Designing a minibinder against a Peribacillus simplex peptidase

The target is a peptidase from Peribacillus simplex, possibly one domain of it, and the binder is a minibinder of 81 residues.

Target sequence: MVCPISACTPTLNLRRLGLRRFSLPLDWVYTESFAEVARLYKNQFKGYMELKNLTLVDGSGTYFDDDVDINAVNTYLVRDNHYKVTSVHDFPILPDKEWFETYPDFKENSDKRIARFNETINNSDSILFVRWSTKSDQAYLFQQEMQDMLKEKEFTVLINISPLG
Starting binder sequence: ERTYIFTVTGPDPASFALGFGPGTFVFIVRDEDDGNDYTVILRQLSEDDPNDYEATLRRLDDPDDVVSRRVTVIFLDPPPQ

Computed backbone of the complex, before any changes:
């Protein structure tokens, strides 16, 4: 039986490539505050995740391969001390490799994600920013900073605050 | 032209944690500027552009006050696990 390469090339690989192609830079990271996110966007990601600013943080995450239930590769937690952002899912723990050996691949993917973010912002008529956890005063600071950057572009901020709110 | 801030007011935030990628999110939110509560439904329009959504906003105390619009959704952090 002859299996066409496209039929034997796993559909999962195409889906995973599609997912990575469409990911934005903050989809898979922990950010410590809304203010740091606004600063990152206003600086146009200058200096983001530069190797000299990265340190390991205690703990580990899991590498997300896809929605299929498979054994996940564990990841290092890597913090950018300049922007106070922690990568949870980008630096796989691999046999016989130091954490920084995968940095060139990460940097290439990160640069693509940043380019997509810029293109997405530029092409959008209306943007909805969603942050799951923050205080409302940090949301107003983000609104102020982003208004200066986005100028005439309409945007909305949706935040998840304490249930007592 | 104006920016808005909505606060999720639902009793269980897990009800809106359907994932980062394609899908539908439903929130009960408060607009901090006008003080009204809304149901917000974010429905992804295609898998080819995972940031392209239809946002439907329905006022809780006036169900005839419904608007929908196309928005680009940018998540600033992952939802809680």
């Amino acid at each position: 039986m002859v299996c066409p390469i496209s039929a034997c090339t796993p559909t999962l690989n195409l889906r995973r490539l599609g997912l990575r192609r469409f990911s934005l830079p903050l989809d898979w990271v922990y950010t410590e505050s809304f203010a740091e996110v606004a600063r990152l966007y206003k600086n146009q990601f200058k200096g983001y995740m530069e190797l000299k600013n990265l340190t390991l943080v205690d703990g580990s995450g899991t590498y997300f391969d896809d929605d299929v239930d498979i054994n996940a590769v564990n990841t290092y937690l890597v913090r950018d001390n300049h922007y106070k952002v922690t990568s949870v899912h980008d630096f796989p723990i691999l046999p016989d490799k130091e954490w920084f050996e995968t940095y060139p691949d990460f940097k290439e993917n990160s640069d693509k994600r940043i380019a997509r973010f810029n293109e997405t912002i530029n092409n959008s008529d209306s943007i909805l920013f969603v942050r799951w956890s923050t205080k409302s005063d940090q949301a107003y600071l983000f609104q102020q900073e982003m208004q200066d950057m986005l100028k005439e572009k309409e945007f909305t901020v949706l935040i998840n605050i304490s249930p007592l709110g | 032209e104006r920016t808005y801030i909505f606060t999720v007011t639902g009793p269980d935030p897990a009800s809106f944690a359907l994932g980062f990628g394609p899908g539908t999110f439903v929130f009960i939110v408060r607009d901090e500027d006008d003080g009204n509560d809304y149901t917000v439904i974010l429905r992804q329009l295609s898998e080819d552009d995972p940031n392209d959504y239809e946002a439907t906003l329905r006022r809780l105390d006036d169900p005839d006050d419904v608007v929908s619009r196309r928005v680009t959704v940018i998540f600033l952090d992952p939802p809680p696990q």

Every structure and every binding effect described here was computed, not measured in a laboratory.

Q: Trial 1 begins from the starting design, which is the first running best. The changes are T7→R and V26→L. T7, on the binder's first strand, only grazes the target's I159, and V26, on the second strand, has no steady contact with the target. What happens?

A: Predicted binding is reduced by a large margin, so the running best stays as it is. The model settles on no reliable placement for R7 or L26. A long, charged side chain may suit the greasy surroundings of I159 poorly, but the trial cannot separate the two changes.

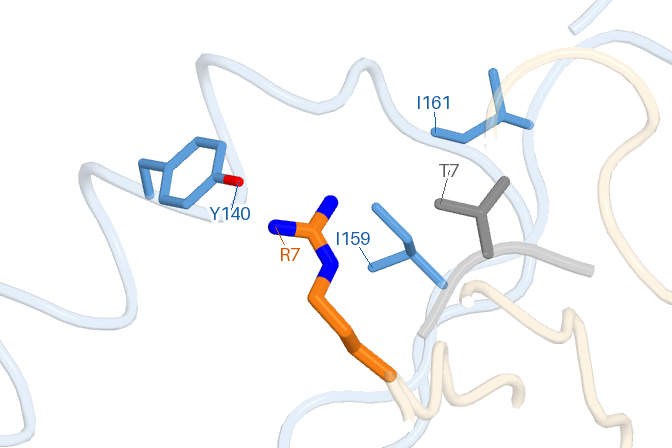
T7→R with the target's Y140, I159 and I161, the old side chain in gray, the new one in orange and the target in blue, the variant laid onto the earlier design's pose. Only one of the repeated predictions is pictured each time, with dashes for its possible hydrogen bonds; the text goes by what most predictions agree on, which may be fewer bonds.

Q: Trial 2 changes Y4→R and T72→A. Y4 packs against the target's T156 and pairs through its backbone with V157. T72, on the fifth strand, hydrogen-bonds to S124 and packs on it, while its backbone pairs with S126 and L128. Are those side chains needed?

A: Apparently not both: predicted affinity increases, and R4 and A72 are carried forward in a new running best. R4 gives up the packing on T156 and A72 gives up S124, yet both keep their backbone pairing. That shared pairing may be why the loss of side-chain contacts is tolerated.

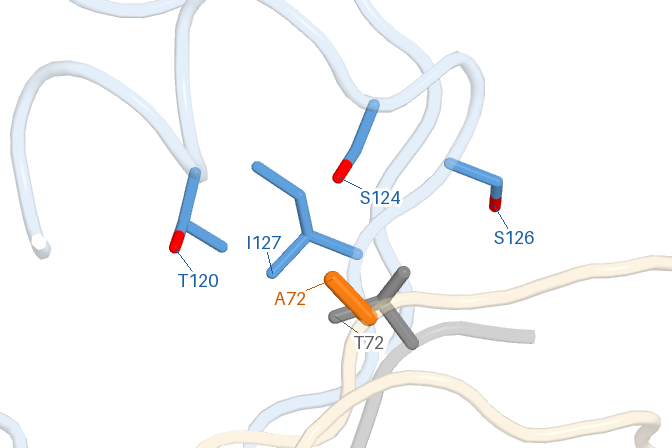
T72→A with the target's T120, S124, S126 and I127.

Q: Trial 3 changes I5→T and D77→T. In the new running best, I5 packs on the target's A139, Y140 and Q143, and D77, in the loop after the last strand, hydrogen-bonds through its backbone to T31. Can threonine serve at both places?

A: The pair comes out far behind in the prediction, and the running best stays. T5 gains a hydrogen bond to Q143 but no longer packs on A139 and Y140, while T77 only brushes T31 and R131. Threonine is smaller and more polar than isoleucine, which probably costs greasy contact at position 5, though the change at 77 may share the blame.

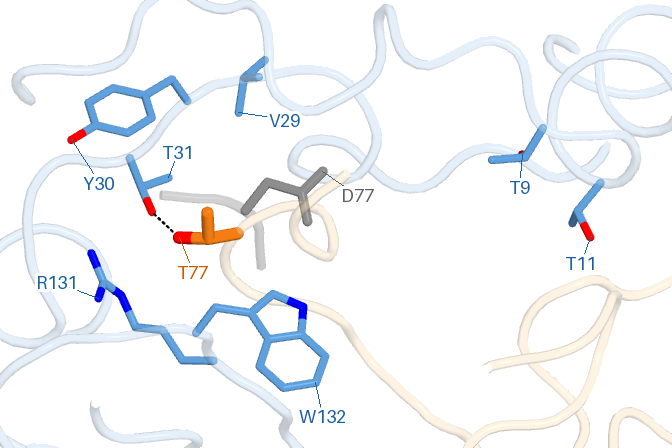
D77→T with the target's T9, T11, V29, Y30, T31, R131 and W132.

Q: Trial 4 changes R4→E and I5→L. R4 pairs through its backbone with the target's V157, and I5 still packs on A139, Y140 and Q143. Does a reversed charge beside a reshaped greasy residue help?

A: This is expected to hurt, and neither change is kept. E4 retains the pairing with V157. L5 packs on Y140, V157 and I159 but leaves A139 and Q143. Leucine is about as greasy as isoleucine, so greasiness alone does not account for the result, and the contacts do not show which change matters more.

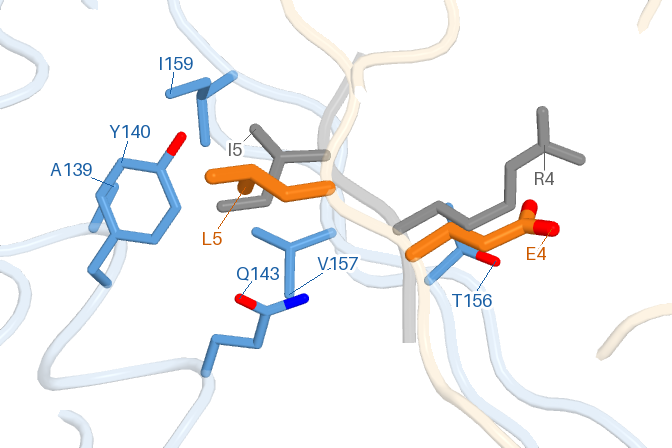
R4→E and I5→L with the target's A139, Y140, Q143, T156, V157 and I159.

Q: Trial 5 changes F25→N and P79→R. F25 packs on the target's L14, and P79, near the binder's tail, packs on the target's Y30 and E32. What do two more polar side chains do here?

A: Predicted binding is essentially unchanged, and the running best stays. N25 has no steady contact. R79 still packs on Y30 and its side chain hydrogen-bonds to the backbone of T31, but it also sits close to R131. The like charges may offset what the hydrogen bond adds.

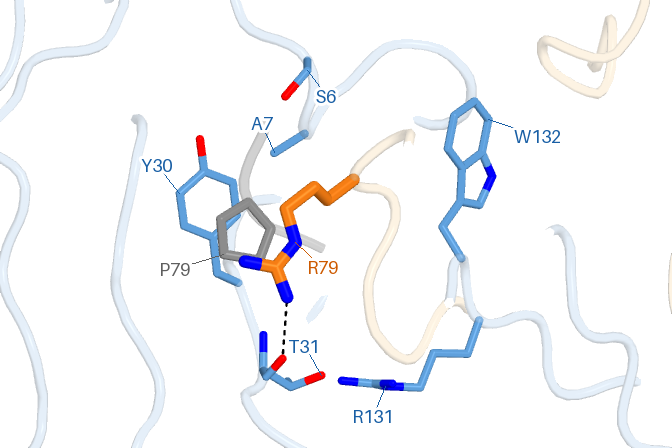
P79→R with the target's S6, A7, Y30, T31, R131 and W132, the old binder laid onto the new pose.

Q: Trial 6 changes T3→S and D77→N. T3 hydrogen-bonds to the target's Q143 and packs on Q143 and F155, while D77 hydrogen-bonds through its backbone to T31. Both changes are small. Is their effect?

A: No. Predicted affinity increases by a large margin, and S3 and N77 join the running best. S3 hydrogen-bonds to Q147 as well as Q143 and keeps its packing. The side chain of N77 hydrogen-bonds to T31, including its backbone, and packs on Y30 and W132. Asparagine can form hydrogen bonds without aspartate's negative charge, which may suit this spot, but the trial does not divide the credit.

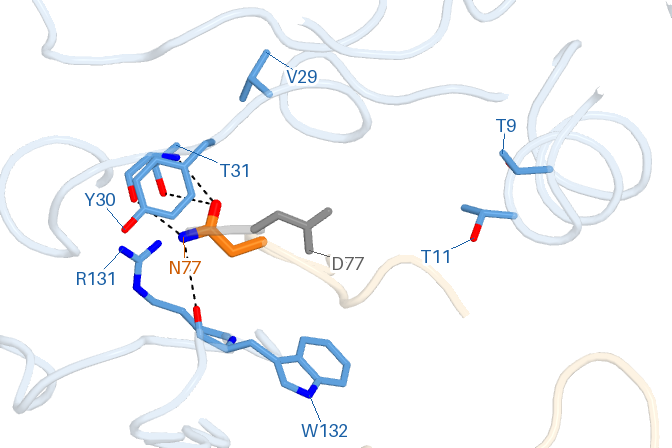
D77→N with the target's T9, T11, V29, Y30, T31, R131 and W132.

Q: Trial 7 changes I5→T and P78→T. I5 packs on the target's A139, Y140 and Q143, and P78 packs on W132. Does threonine at position 5 fare differently with a new partner?

A: It does not: the pair is again far behind in the prediction, and the running best stays. T5 hydrogen-bonds to Q143 and touches V157 and I159, but loses A139 and Y140. T78 leaves W132 for W28 and V29, pairing with V29 through its backbone. The smaller, more polar side chain at position 5 is again a likely contributor, though not an isolated one.

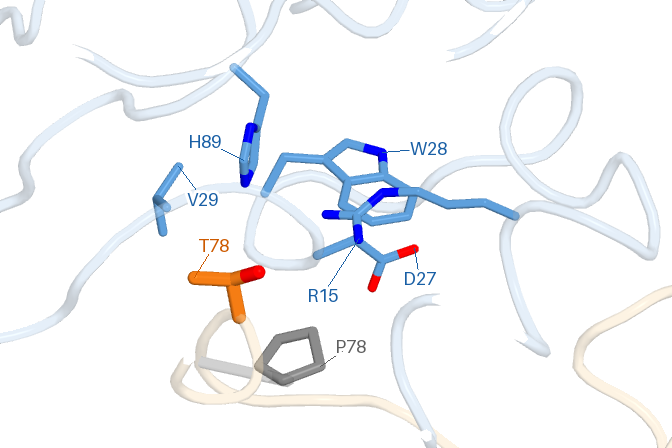
P78→T with the target's R15, D27, W28, V29 and H89, the old binder laid onto the new pose.

Q: Trial 8 changes D48→E and L76→R. D48 lies lightly against the target's F22. L76 packs on L26, F34 and R131, and its backbone pairs with V130 and W132. Can a charged residue replace that leucine?

A: Predicted binding is reduced, and the running best stays. E48 still lies lightly against F22. R76 hydrogen-bonds to T31 and to the backbone of L26, but loses F34 and the pairing with W132. It also brings a positive charge close to the target's R131, and that repulsion may outweigh the new hydrogen bonds.

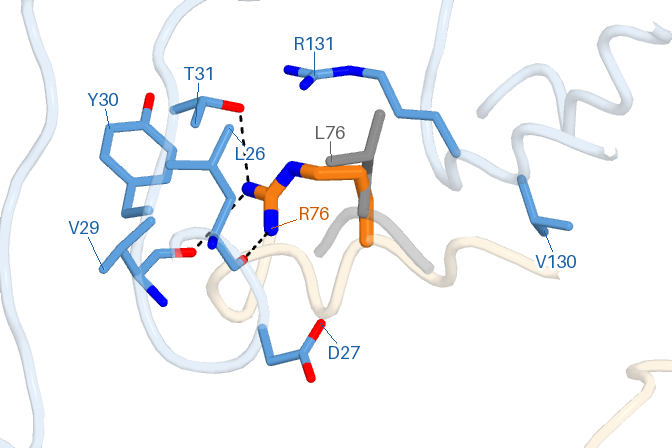
L76→R with the target's L26, D27, V29, Y30, T31, V130 and R131.

Q: Trial 9 changes F6→R and, once more, D48→E. F6 packs on the target's T156 and L158 and pairs through its backbone with V157 and I159. D48 has only its light touch on F22. What if the aromatic ring goes?

A: The variant comes out behind in the prediction, so F6 and D48 remain. R6 keeps the backbone pairing and the contact with T156 but loses L158, and E48 has no steady contact. Arginine's charge is probably a poor match for greasy L158, although D48→E cannot be ruled out as a cause.

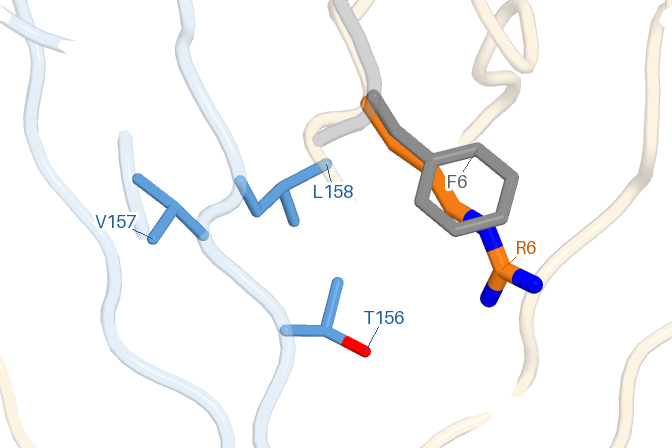
F6→R with the target's T156, V157 and L158.

Q: Trial 10 changes S3→A and V71→R. S3 hydrogen-bonds to the target's Q143 and Q147 and packs on Q143 and F155. V71, on the fifth strand, packs on S126 and L128. How much do these two side chains matter?

A: Together they seem to matter a great deal: predicted affinity decreases sharply, and the running best stays. Neither A3 nor R71 gets a dependable placement. Alanine's side chain cannot hydrogen-bond as serine's does, which may be part of the loss, but the change at 71 came with it.

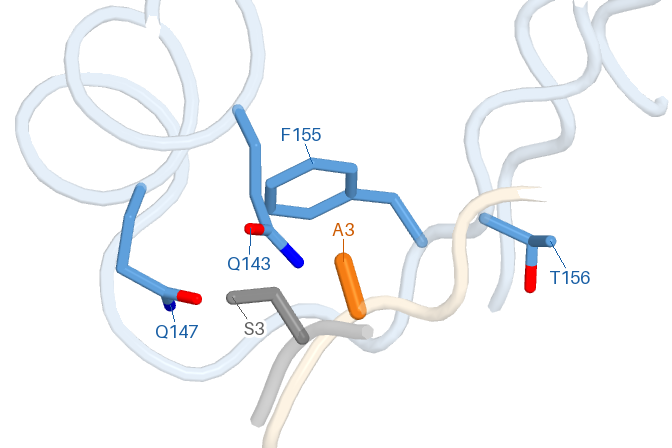
S3→A with the target's Q143, Q147, F155 and T156.

Q: Trial 11 changes S3→I and E47→Y. S3 has the same hydrogen bonds to the target's Q143 and Q147, and E47, in a loop, has no steady contact. Could greasy bulk do the work of serine?

A: The change is expected to hurt, and the running best stays. I3 packs on Q143, Q147 and F155, but its only hydrogen bond, to Q143, comes from its backbone. Y47 gains packing on L19. Isoleucine's side chain has no polar group to offer the two glutamines, which may be why extra packing does not compensate.

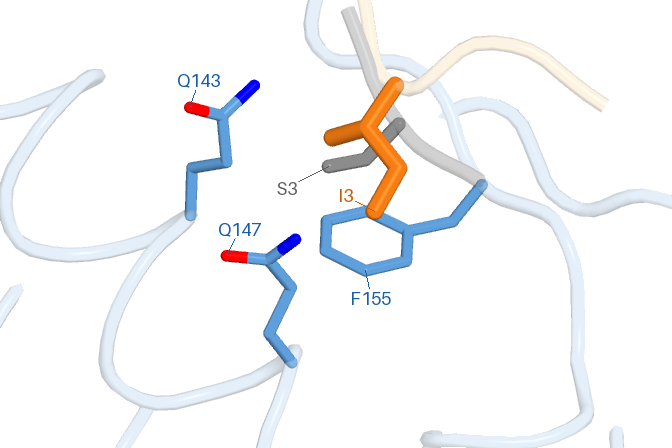
S3→I with the target's Q143, Q147 and F155.

Q: Trial 12 changes L76→Y and N77→L. L76 packs on the target's L26, F34 and R131. N77 packs on Y30 and W132 and hydrogen-bonds to T31. What follows when the polar residue moves one place along?

A: Predicted binding is about the same, and the running best stays. Y76 packs on L26, F34, V37, F129 and R131 and hydrogen-bonds to Y41. L77 packs on D27, W28 and V29 but loses the hydrogen bonds to T31. Tyrosine offers both an aromatic ring and a polar group, so its gains may balance that loss.

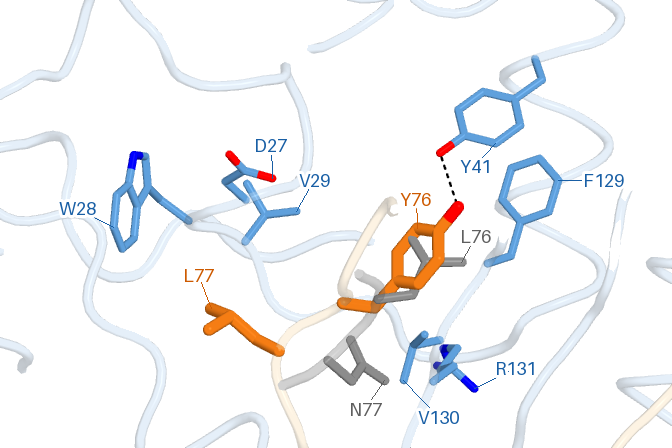
L76→Y and N77→L with the target's D27, W28, V29, Y41, F129, V130 and R131.

Q: Trial 13 changes R4→Y and L42→G. R4 pairs through its backbone with the target's F155 and V157, and L42, on the third strand, packs on L128. Does either side chain carry much weight?

A: The prediction barely separates this variant from the running best, which stays. Y4 keeps the backbone pairing and packs on E154, while G42 has no steady contact. The preserved pairing may explain why position 4 accepts such different side chains. An offsetting gain and loss is also possible.

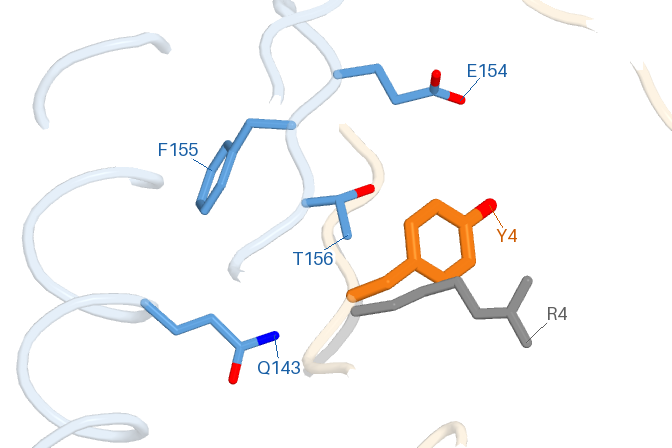
R4→Y with the target's Q143, E154, F155 and T156.

Q: Trial 14 changes F27→M and V29→R, both on the second strand. F27 packs on the target's V130 and L158, and V29 packs on L158. Will a flexible residue and a charged one do?

A: Predicted binding is reduced by a large margin, and the running best stays. M27 keeps L158 but loses V130, while R29 still touches L158. A charge placed against that greasy residue is a plausible cause, but the trial does not isolate it.

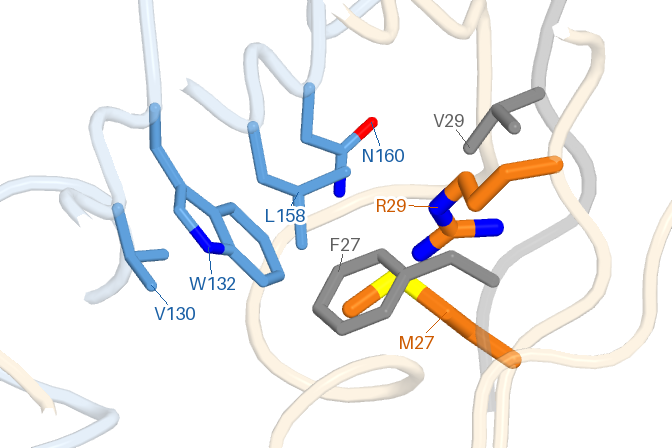
F27→M and V29→R with the target's V130, W132, L158 and N160.

Q: Trial 15 changes P22→R and the binder's own E32→F. P22 has no steady contact, and E32, in a loop, only skims the target's Y140. Is there room for an aromatic ring here?

A: The variant comes out ahead in the prediction, and R22 and F32 enter the new running best. F32 packs on S136, A139 and Y140, while R22 still has no steady contact. An aromatic ring can cover greasy surface that glutamate cannot, which probably helps, though R22 has not been tested apart from it.

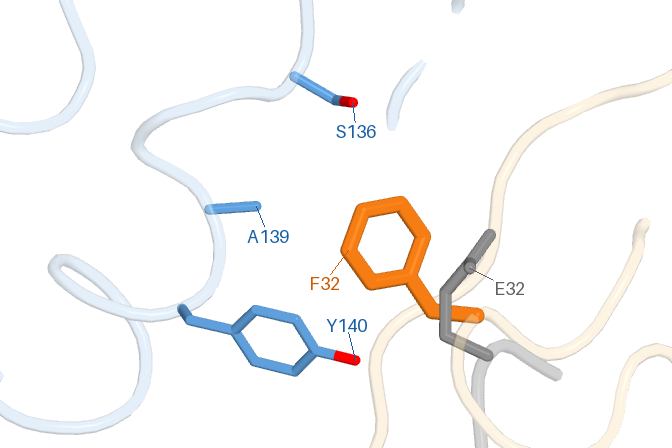
E32→F with the target's S136, A139 and Y140.

Q: Trial 16 changes S3→T and N77→D, restoring the starting residues at both positions. S3 hydrogen-bonds to the target's Q143 and Q147 and packs on F155, and N77 hydrogen-bonds to the backbone of W132. Does the pair still matter in this newer design?

A: It seems to: predicted affinity decreases by a large margin, and S3 and N77 stay. T3 hydrogen-bonds to Q143 only through its backbone and loses Q147. D77 hydrogen-bonds to T11 and pairs with T31 through its backbone. The lost side-chain hydrogen bonds at position 3 may contribute, but the pair is again tested only as a pair.

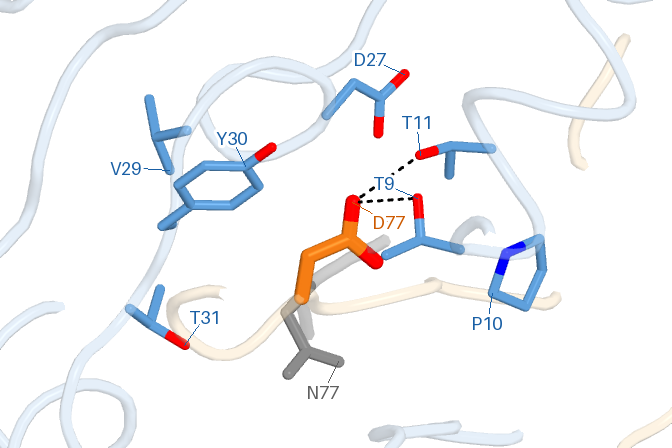
N77→D with the target's T9, P10, T11, D27, V29, Y30 and T31.

Q: Which design is the overall best?

A: It is the running best from trial 15, carrying T3→S, Y4→R, P22→R, E32→F, T72→A and D77→N. Its predicted binding is far better than that of the starting design.

Final binder sequence: ERSRIFTVTGPDPASFALGFGRGTFVFIVRDFDDGNDYTVILRQLSEDDPNDYEATLRRLDDPDDVVSRRVAVIFLNPPPQ

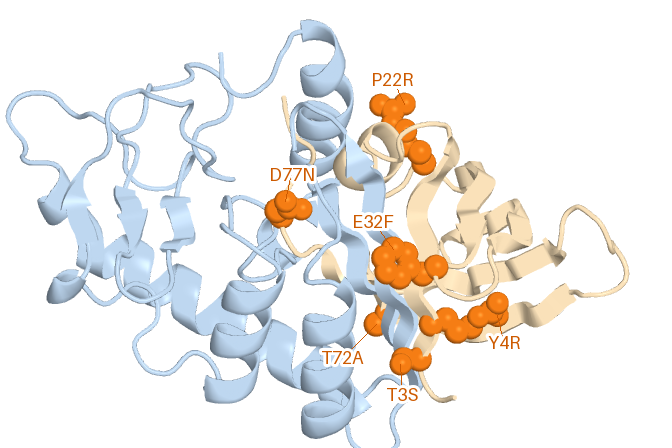
The whole final complex, target in pale blue and binder in pale orange, with the side chains that differ from the start as orange spheres.

Q: What does this target want from a binder?

A: The predictions favor a greasy first strand with a small polar residue near its start. At position 3, serine facing Q143 and Q147 is preferred over threonine, alanine and isoleucine. At position 5, isoleucine against A139 and Y140 is preferred over threonine and leucine. F6, F27 and V29 meet L158, and variants with arginine at 6 or 29 fall behind. Position 4 seems to need its backbone pairing most: arginine and tyrosine are accepted, while the variant with glutamate does worse.

On the last strand, V71, V73, I74 and F75 offer greasy side chains to residues such as L128, F129 and V130, and A72 suffices between them. Position 76 favors leucine or tyrosine over arginine, which sits near R131. Asparagine looks good at 77, and an aromatic ring at 32 suits A139 and Y140. R69 forms a salt bridge with E154 that no trial tests.

The things to avoid are charges against greasy strand residues, positive charge crowding R131, and small polar replacements for I5. Because changes were always made in pairs, each of these single-position lessons remains tentative.